The target was the cyclic lactone autoinducer peptide: MRKLINKIKEKFERTVIMMAMLFAQRVILGKCEFEQVPAKLKKQVAGILIDECGMPEVVPSEFGGTKDAETA

The starting antibody Fv, numbered sequentially along each chain, was: VH: EVQLVQSGAEVKKPGSSVKVSCKASGGTFSFFTISWVRQAPGQGLEWMGGIFPYDGGTNYAQKFQGRVTITADESTSTAYMELSSLRSEDTAVYYCAREVIAPDDSDSLLFSWGQGTLVTVSS VL: NFMLTQPHSVSESPGKTVTISCTRSSGSIRSSYVYWYQQRPGSAPTTVIYRNYKRRSGVPDRFSGSIDSSSNSASLTISGLKTEDEADYYCQSLDDSLNALVFGGGTKLTVL

Computed backbone of the complex, before any changes:
Amino acid sequence: MRKLINKIKEKFERTVIMMAMLFAQRVILGKCEFEQVPAKLKKQVAGILIDECGMPEVVPSEFGGTKDAETA
Amino acid sequence: EVQLVQSGAEVKKPGSSVKVSCKASGGTFSFFTISWVRQAPGQGLEWMGGIFPYDGGTNYAQKFQGRVTITADESTSTAYMELSSLRSEDTAVYYCAREVIAPDDSDSLLFSWGQGTLVTVSS
Amino acid sequence: NFMLTQPHSVSESPGKTVTISCTRSSGSIRSSYVYWYQQRPGSAPTTVIYRNYKRRSGVPDRFSGSIDSSSNSASLTISGLKTEDEADYYCQSLDDSLNALVFGGGTKLTVL
């Protein structure tokens, strides 16, 4: 019982990480604006873009990015 | 930011093989393509191929098809490039880089590069 | 199948402006985005411009990218040149037919 629950939890977490990574890549490529990322994933996608990819320029300031700062 | 750390320089004889490693740290490994690019002394960059570590899917440049094998180990967050039947013209710095690519997209970017691994092929 | 052609070298004085061209041999330069990489001596390349025009975080605003459909080329422009800009610069696009990355031959920028 406990081993099956842990396996299901690991699969769910891995799927969520994969979706966040796919959205992050779409945002970098301009196929998806950050604002179009599903609300439940926005915080994780912002973290990936800023902390893993070094691309705060594609993330709005309310999520820790610099997208809004490029305008005068 | 994710860092890619490559294995050290190697000196090889013609006809042998070399296997270069590329370890990712500070982030997620499995969901970004790892590409390999080489640069002969005084020359430009040349794409060799890449791997998507999540499913092990590979793509190779035609020039290297049959001589290059790219693999990944999710448990150690490490990608490998093996080049066989080495010749003197394979003397180069070999880089790994994280690639942004999505299925069905006609677009690709390299955004995080390893430090490079010098492979010297001499008799 | 296409090539990207860059000048072998360019040089200019500190404070001036330089433009590095990247001409596509067949098919439209607009068929894929153009990316620009900077490689300083002894170092790995880094991305400076992505998606034709956009600067990576930490890249000074004196770096800019452009596309010219009439000459079928992309350009990297660096204004207010500094000695730290001395590097090799590569353009890159995807060859969709081969699913292969294509690099330009590279341009050595010297700041004198």

Every structure and binding outcome here was predicted by a model, and none was measured at the bench.

## Round 1: Heavy-chain 100

The predicted verdict on heavy-chain p.Val100Glu was a setback. In CDR-H3, the valine had nestled against target Gln25, Ile28 and Leu29; with glutamate, the complex could not be placed reliably. Presumably this largely hydrophobic patch was a poor home for a charge.

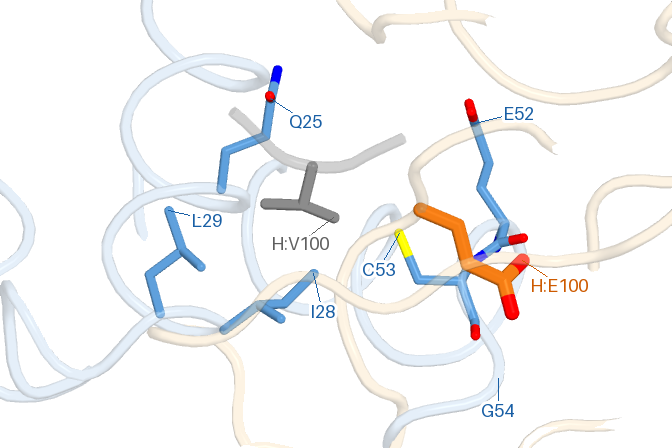
Heavy-chain p.Val100Glu is overlaid on the earlier pose, with the old side chain gray, the new one orange, and target residues, including Gln25, Ile28 and Leu29, blue. The close-ups each come from a single predicted structure, whose polar contacts are dashed; the discussion ignores those that don't recur across predictions.

## Round 2: Heavy-chain 32, 105 and 111

When heavy-chain p.Phe32Ile, p.Asp105Gly and p.Phe111Pro were applied, predicted binding went down. The binder's Phe32 had touched target Met21, Gln25 and Cys53, its Asp105 target Lys31, and its Phe111 target Cys53. No dependable pose remained. Lost aromatic packing or a distorted CDR-H3 could have been responsible.

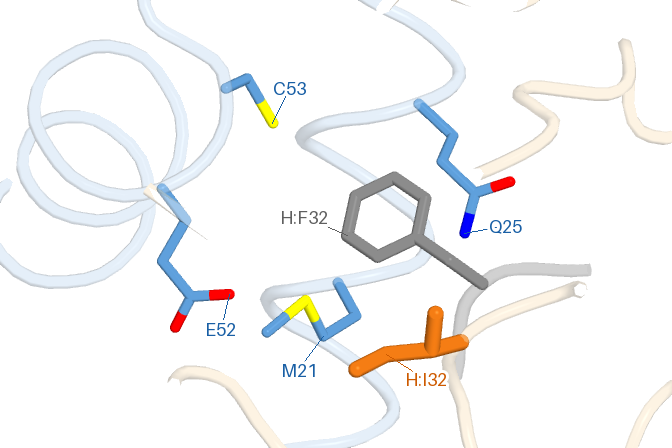
Heavy-chain p.Phe32Ile is overlaid on the earlier pose beside target Met21, Gln25 and Cys53.

## Round 3: Heavy-chain 31

Binding after heavy-chain p.Phe31Tyr looked about unchanged in the model, so phenylalanine stayed. Either ring in CDR-H1 lay against Ile17, Met18 and Met21 on a target helix, while the backbone hydrogen bond to target Gln25 persisted. The hydroxyl apparently added little.

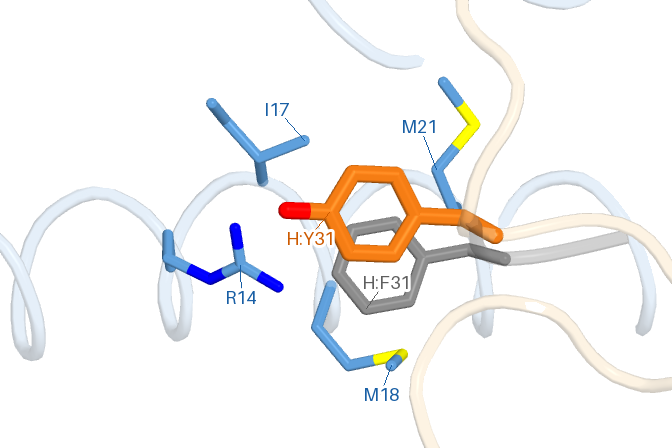
Heavy-chain p.Phe31Tyr appears with target Arg14, Ile17, Met18 and Met21.

## Round 4: Heavy-chain 32 and 54

Compared with the best design so far, the binder carrying heavy-chain p.Phe32Tyr and p.Tyr54Gln lost predicted affinity. Their predecessors had covered target Met21, Gln25 and Cys53, and target Arg14 and Met18, respectively. The new pose was uncertain, so we could only suspect a buried hydroxyl or the missing CDR-H2 ring.

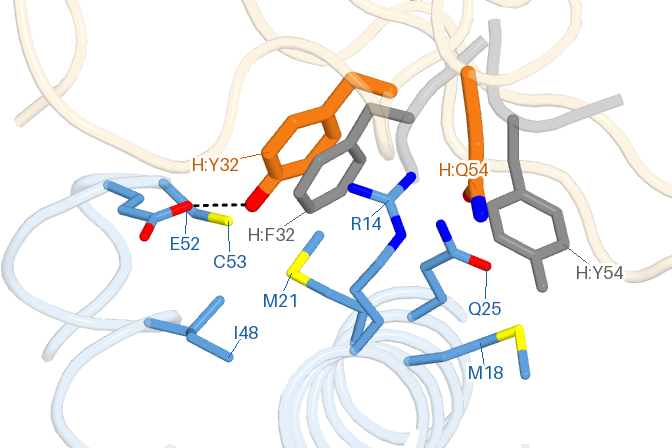
Heavy-chain p.Phe32Tyr and p.Tyr54Gln appear with target Arg14, Met18, Met21, Gln25 and Cys53.

## Round 5: Light-chain 50

What light-chain p.Tyr50Leu did to predicted binding was essentially nothing, and it was not kept. The framework tyrosine had rested on target Met55, whereas leucine only grazed target Met55 and Glu57. Light-chain Arg56 also lost its hydrogen bond to target Gly54. Neither the ring nor that bond seemed essential.

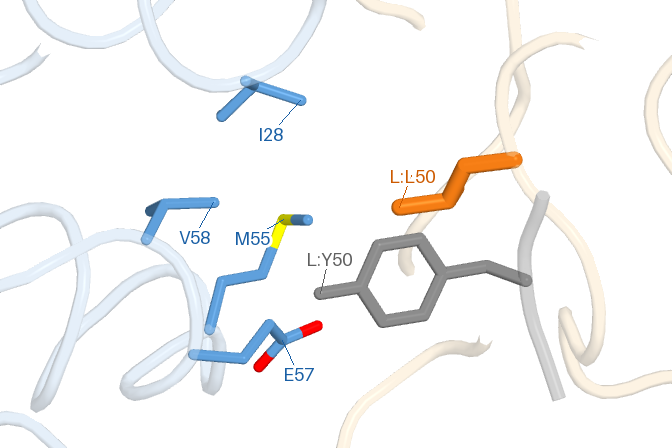
Light-chain p.Tyr50Leu is shown near target Met55 and Glu57.

## Round 6: Heavy-chain 31 and 101

With heavy-chain p.Phe31Leu and p.Ile101Phe, the binder was expected to bind less avidly. Both original residues had made backbone hydrogen bonds to target Gln25, and the phenylalanine had covered target Ile17, Met18 and Met21. Without a trustworthy new pose, we could not separate removing one ring from adding another.

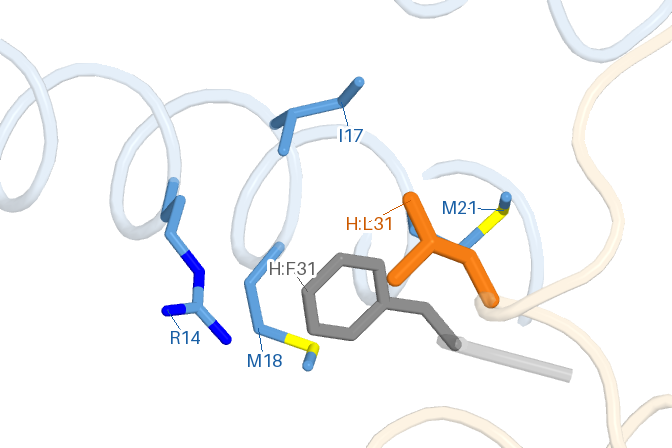
Heavy-chain p.Phe31Leu is shown with target Ile17, Met18 and Met21.

## Round 7: Heavy-chain 101

For heavy-chain p.Ile101Thr, the prediction was an improvement, making this the best design so far. Both residues made the same backbone hydrogen bond to target Gln25, so the contacts did not explain the gain. Perhaps a smaller, more polar side chain suited this part of CDR-H3.

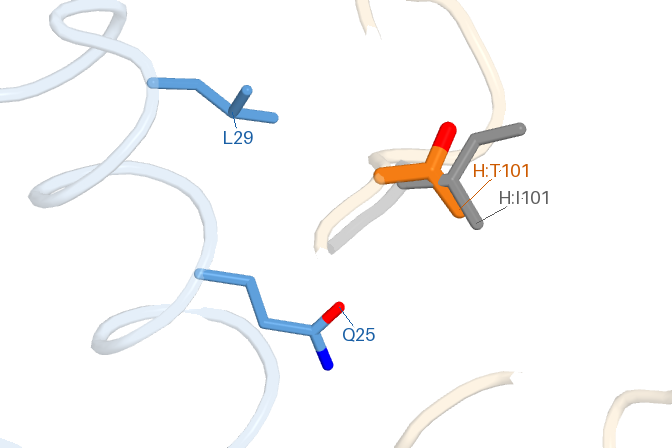
Heavy-chain p.Ile101Thr appears beside target Gln25 and Leu29.

## Round 8: Heavy-chain 107, light-chain 55 and 57

Once heavy-chain p.Asp107Gly and light-chain p.Arg55Tyr and p.Ser57Thr went in, computed binding fell. The glycine gave up target Leu29, the tyrosine lost a faint contact with target Glu57, and the threonine leaned on that glutamate without serine's backbone hydrogen bond or its contact with target Pro56.

The pose also shifted. Some contacts formed elsewhere, but heavy-chain Phe31 let go of target Ile17 and Gln25, so the cost may have been spread across the interface.

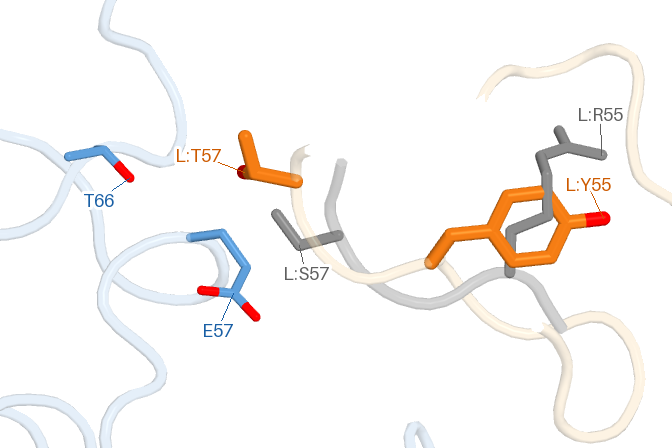
Light-chain p.Ser57Thr and p.Arg55Tyr appear with target Glu57 and Thr66, the old binder overlaid on the new pose.

## Round 9: Heavy-chain 57 and 100

Binding after heavy-chain p.Gly57Thr and p.Val100Ile improved, by prediction, and both were carried forward. Heavy-chain position 57 made no lasting target contact either way. Isoleucine kept valine's partners, target Gln25, Ile28 and Leu29, and its extra carbon may have filled that patch better, although it was never tried alone. The gain came despite light-chain Arg56 losing its salt bridge to target Glu57.

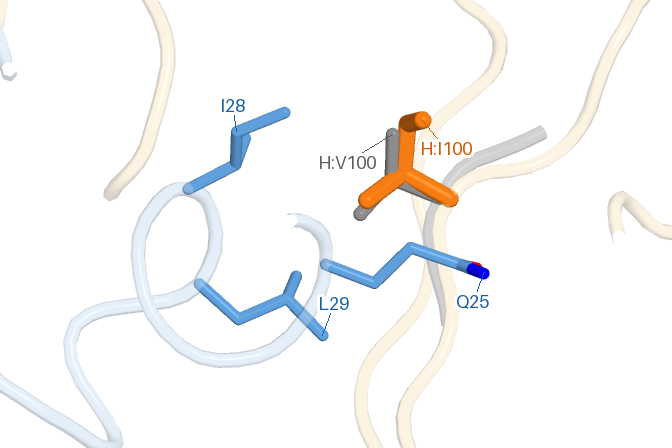
Heavy-chain p.Val100Ile is shown with target Gln25, Ile28 and Leu29.

## Round 10: Light-chain 50

Against the best design so far, light-chain p.Tyr50Trp showed a loss of modelled affinity. Tryptophan kept target Met55 and reached target Ile28, but heavy-chain Asp107 lost target Leu29, and light-chain Ser57 lost target Pro56. Since leucine had been tolerated here, the larger ring plausibly crowded its surroundings.

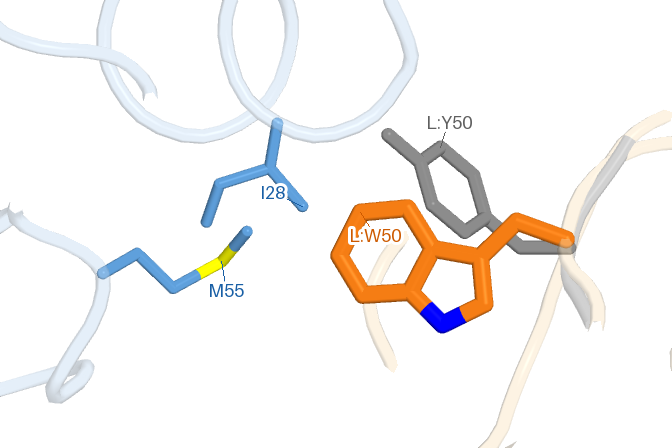
Light-chain p.Tyr50Trp appears with target Ile28 and Met55, the old binder overlaid on the new pose.

## Round 11: Heavy-chain 31 and 104

What heavy-chain p.Phe31Tyr and p.Asp104Pro did to predicted binding was improve it, and both stayed. Tyrosine added target Arg14 to the ring's helix contacts but lost the backbone bond to target Gln25. Proline surrendered a salt bridge to target Arg26, which heavy-chain Asp105 picked up.

Remember that this tyrosine had been neutral alone. That hinted at proline stiffening CDR-H3, or at the substitutions working together, without proving either.

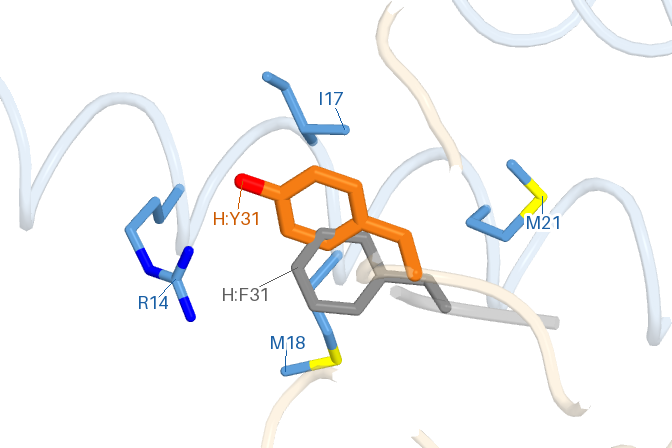
Heavy-chain p.Phe31Tyr is drawn beside target Arg14, Ile17, Met18 and Met21.

## Round 12: Heavy-chain 31, 101 and 102

With heavy-chain p.Tyr31Leu, p.Thr101Phe and p.Ala102Gly, the binder was predicted to bind far less avidly. Leucine regained a backbone bond to target Gln25 but no longer reached target Arg14. Phenylalanine merely brushed target Gln25, where threonine had made a backbone bond, and glycine lost alanine's packing against target Gln25 and Arg26. Two loops seemed to loosen their hold at once.

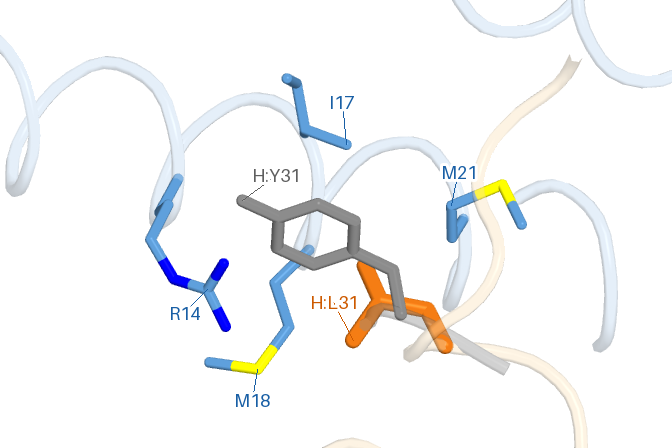
Heavy-chain p.Tyr31Leu appears with target Arg14, Ile17, Met18 and Met21.

## Round 13: Heavy-chain 31 and 105

When heavy-chain p.Tyr31Ile and p.Asp105Gly were introduced, modelled binding dropped. Of tyrosine's partners, isoleucine kept only target Met21, while glycine lost the salt bridge to target Arg26 and most contact with target Lys31. Heavy-chain Tyr54 and Glu74 also released target Arg14. New backbone bonds from CDR-H3 apparently did not compensate.

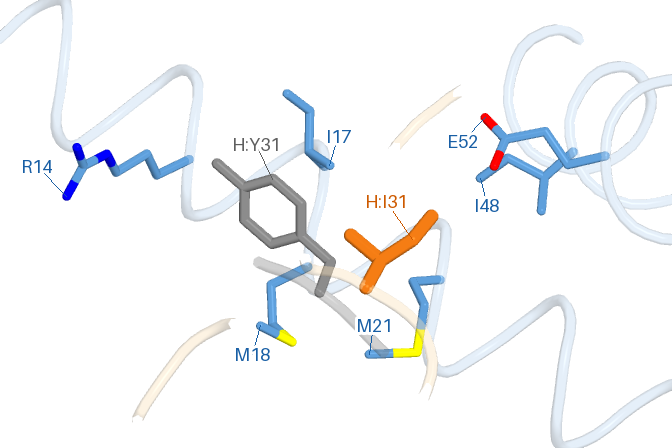
Heavy-chain p.Tyr31Ile is shown near target Arg14, Ile17, Met18 and Met21.

## Round 14: Heavy-chain 31, light-chain 57

Binding after heavy-chain p.Tyr31Leu and light-chain p.Ser57His was reduced, according to the model. Histidine retained the backbone bond to target Glu57 and added contact with target Pro56. Leucine held target Ile17, Met18 and Met21 but again missed Arg14, which made it the likelier cause, though not an isolated one.

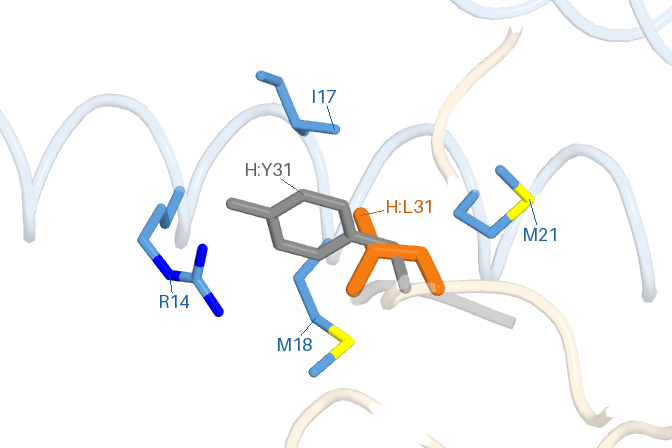
Heavy-chain p.Tyr31Leu is drawn with target Arg14, Ile17, Met18 and Met21.

## Round 15: Heavy-chain 27 and 111, light-chain 94

Relative to the best design so far, the binder carrying heavy-chain p.Gly27Arg and p.Phe111Ile with light-chain p.Leu94Glu gained predicted affinity, and all three were kept. Arginine just reached target Glu52, where glycine had made no steady contact. Isoleucine held target Met55 but dropped Cys53, and light-chain position 94 remained without a partner. Light-chain Tyr50 gained contact with target Glu57.

Arginine's attraction to an acidic stretch may have helped, but these modest changes offered no clear explanation.

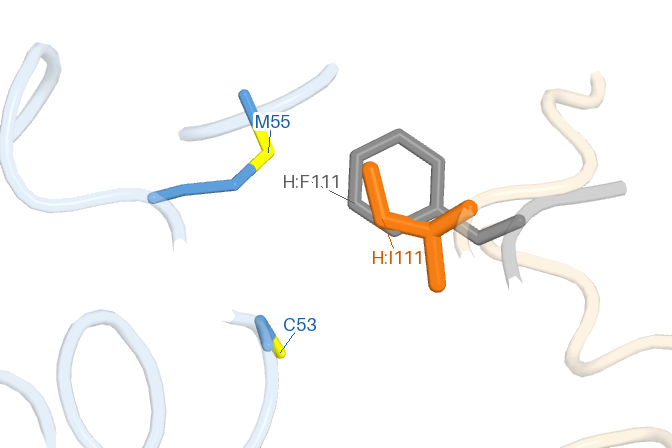
Heavy-chain p.Phe111Ile appears beside target Cys53 and Met55.

## Round 16: Heavy-chain 31 and 101

What heavy-chain p.Tyr31Leu and p.Thr101Phe did to computed binding was reduce it sharply. Leucine lost target Arg14, as did heavy-chain Tyr54, and heavy-chain Phe52 lost target Met18. The new phenylalanine kept the backbone bond to target Gln25 and even reached target Ile5 and Ile8. Still, the loss was larger than with leucine in round 14, suggesting that bulk here added its own penalty.

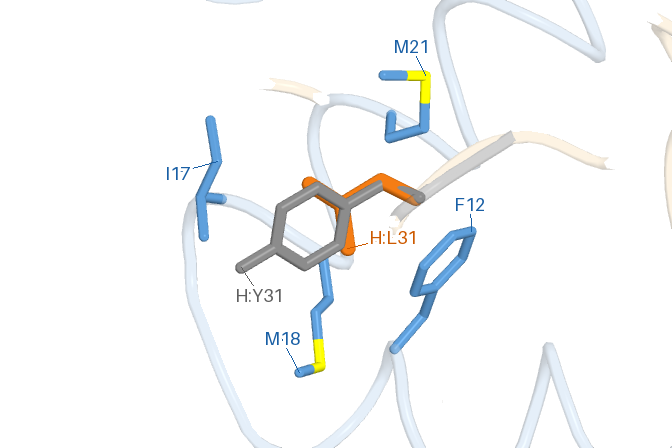
Heavy-chain p.Tyr31Leu appears with target Phe12, Ile17, Met18 and Met21, the old binder overlaid on the new pose.

## Round 17: Heavy-chain 31, light-chain 57

With heavy-chain p.Tyr31Thr and light-chain p.Ser57Thr, the binder was expected to hold the target less tightly. The light-chain threonine kept serine's contacts and added a hydrogen bond to target Glu57. The heavy-chain threonine, however, missed target Arg14 and Ile17, and heavy-chain Phe32 lost target Met21. Reduced coverage of the helix probably outweighed the extra bond.

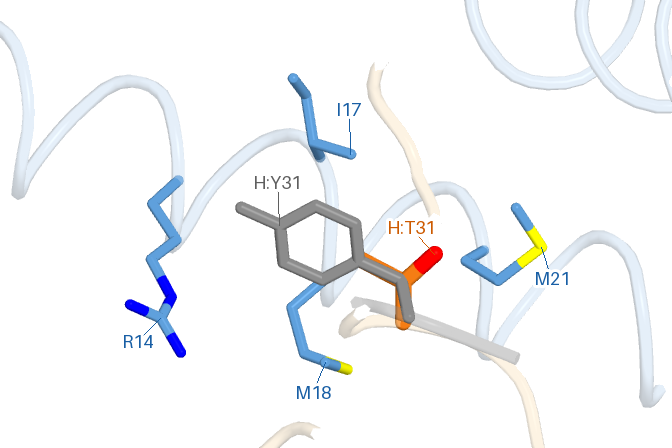
Heavy-chain p.Tyr31Thr is shown with target Arg14, Ile17, Met18 and Met21.

## Round 18: Light-chain 56

Light-chain p.Arg56Leu was, in short, a predicted setback. This CDR-L2 arginine had hydrogen-bonded to the backbone of target Gly54, lain against target Met55 and regained its salt bridge with target Glu57. Leucine kept only the packing. Each polar contact had lapsed before without apparent harm, so losing both, along with the charge, may have been what mattered.

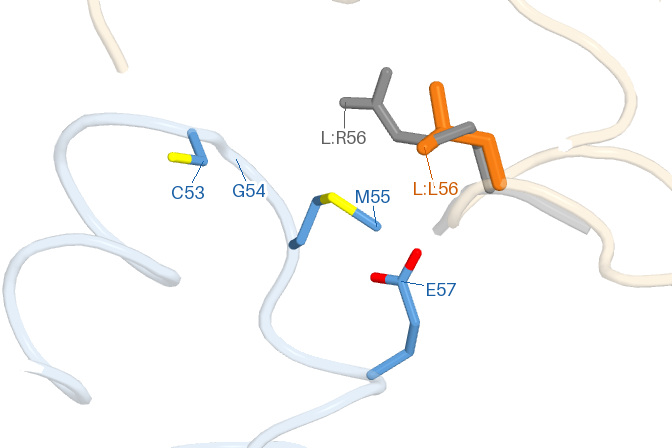
Light-chain p.Arg56Leu appears with target Gly54, Met55 and Glu57.

## What the predictions favored

The overall best design came from round 15, with predicted binding far better than at the start. It carried heavy-chain p.Gly27Arg, p.Phe31Tyr, p.Gly57Thr, p.Val100Ile, p.Ile101Thr, p.Asp104Pro and p.Phe111Ile, plus light-chain p.Leu94Glu, and its interface was modelled with confidence.

Its sequence was: VH: EVQLVQSGAEVKKPGSSVKVSCKASGRTFSYFTISWVRQAPGQGLEWMGGIFPYDGTTNYAQKFQGRVTITADESTSTAYMELSSLRSEDTAVYYCAREITAPPDSDSLLISWGQGTLVTVSS VL: NFMLTQPHSVSESPGKTVTISCTRSSGSIRSSYVYWYQQRPGSAPTTVIYRNYKRRSGVPDRFSGSIDSSSNSASLTISGLKTEDEADYYCQSEDDSLNALVFGGGTKLTVL

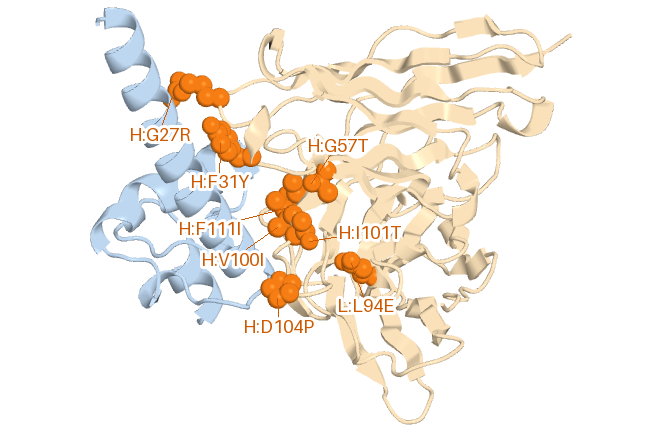
The whole final complex shows the target in pale blue, the binder in pale orange, and side chains changed from the start as orange spheres.

So what did this target want? The predictions favored aromatics at heavy-chain 31, 32, 52 and 54, covering target Arg14, Ile17, Met18 and Met21. They favored a branched hydrophobic residue at heavy-chain 100 against target Ile28 and Leu29, followed by a small polar threonine, the only substitution that helped alone. Heavy-chain 111 and light-chain 50 supplied nonpolar surface for target Met55.

Around that packing, the favored design matched charges: heavy-chain Glu74, Asp105 and Asp107 met target Arg14, Arg26 and Lys31, and light-chain Arg56 met target Glu57. Backbone bonds tied the heavy-chain N-terminus to target Asp51 and Glu52.

The predictions argued against glutamate at heavy-chain 100, tryptophan at light-chain 50 and leucine at light-chain 56. From combined substitutions only, they also argued against removing the ring at heavy-chain 31, especially while adding one at heavy-chain 101.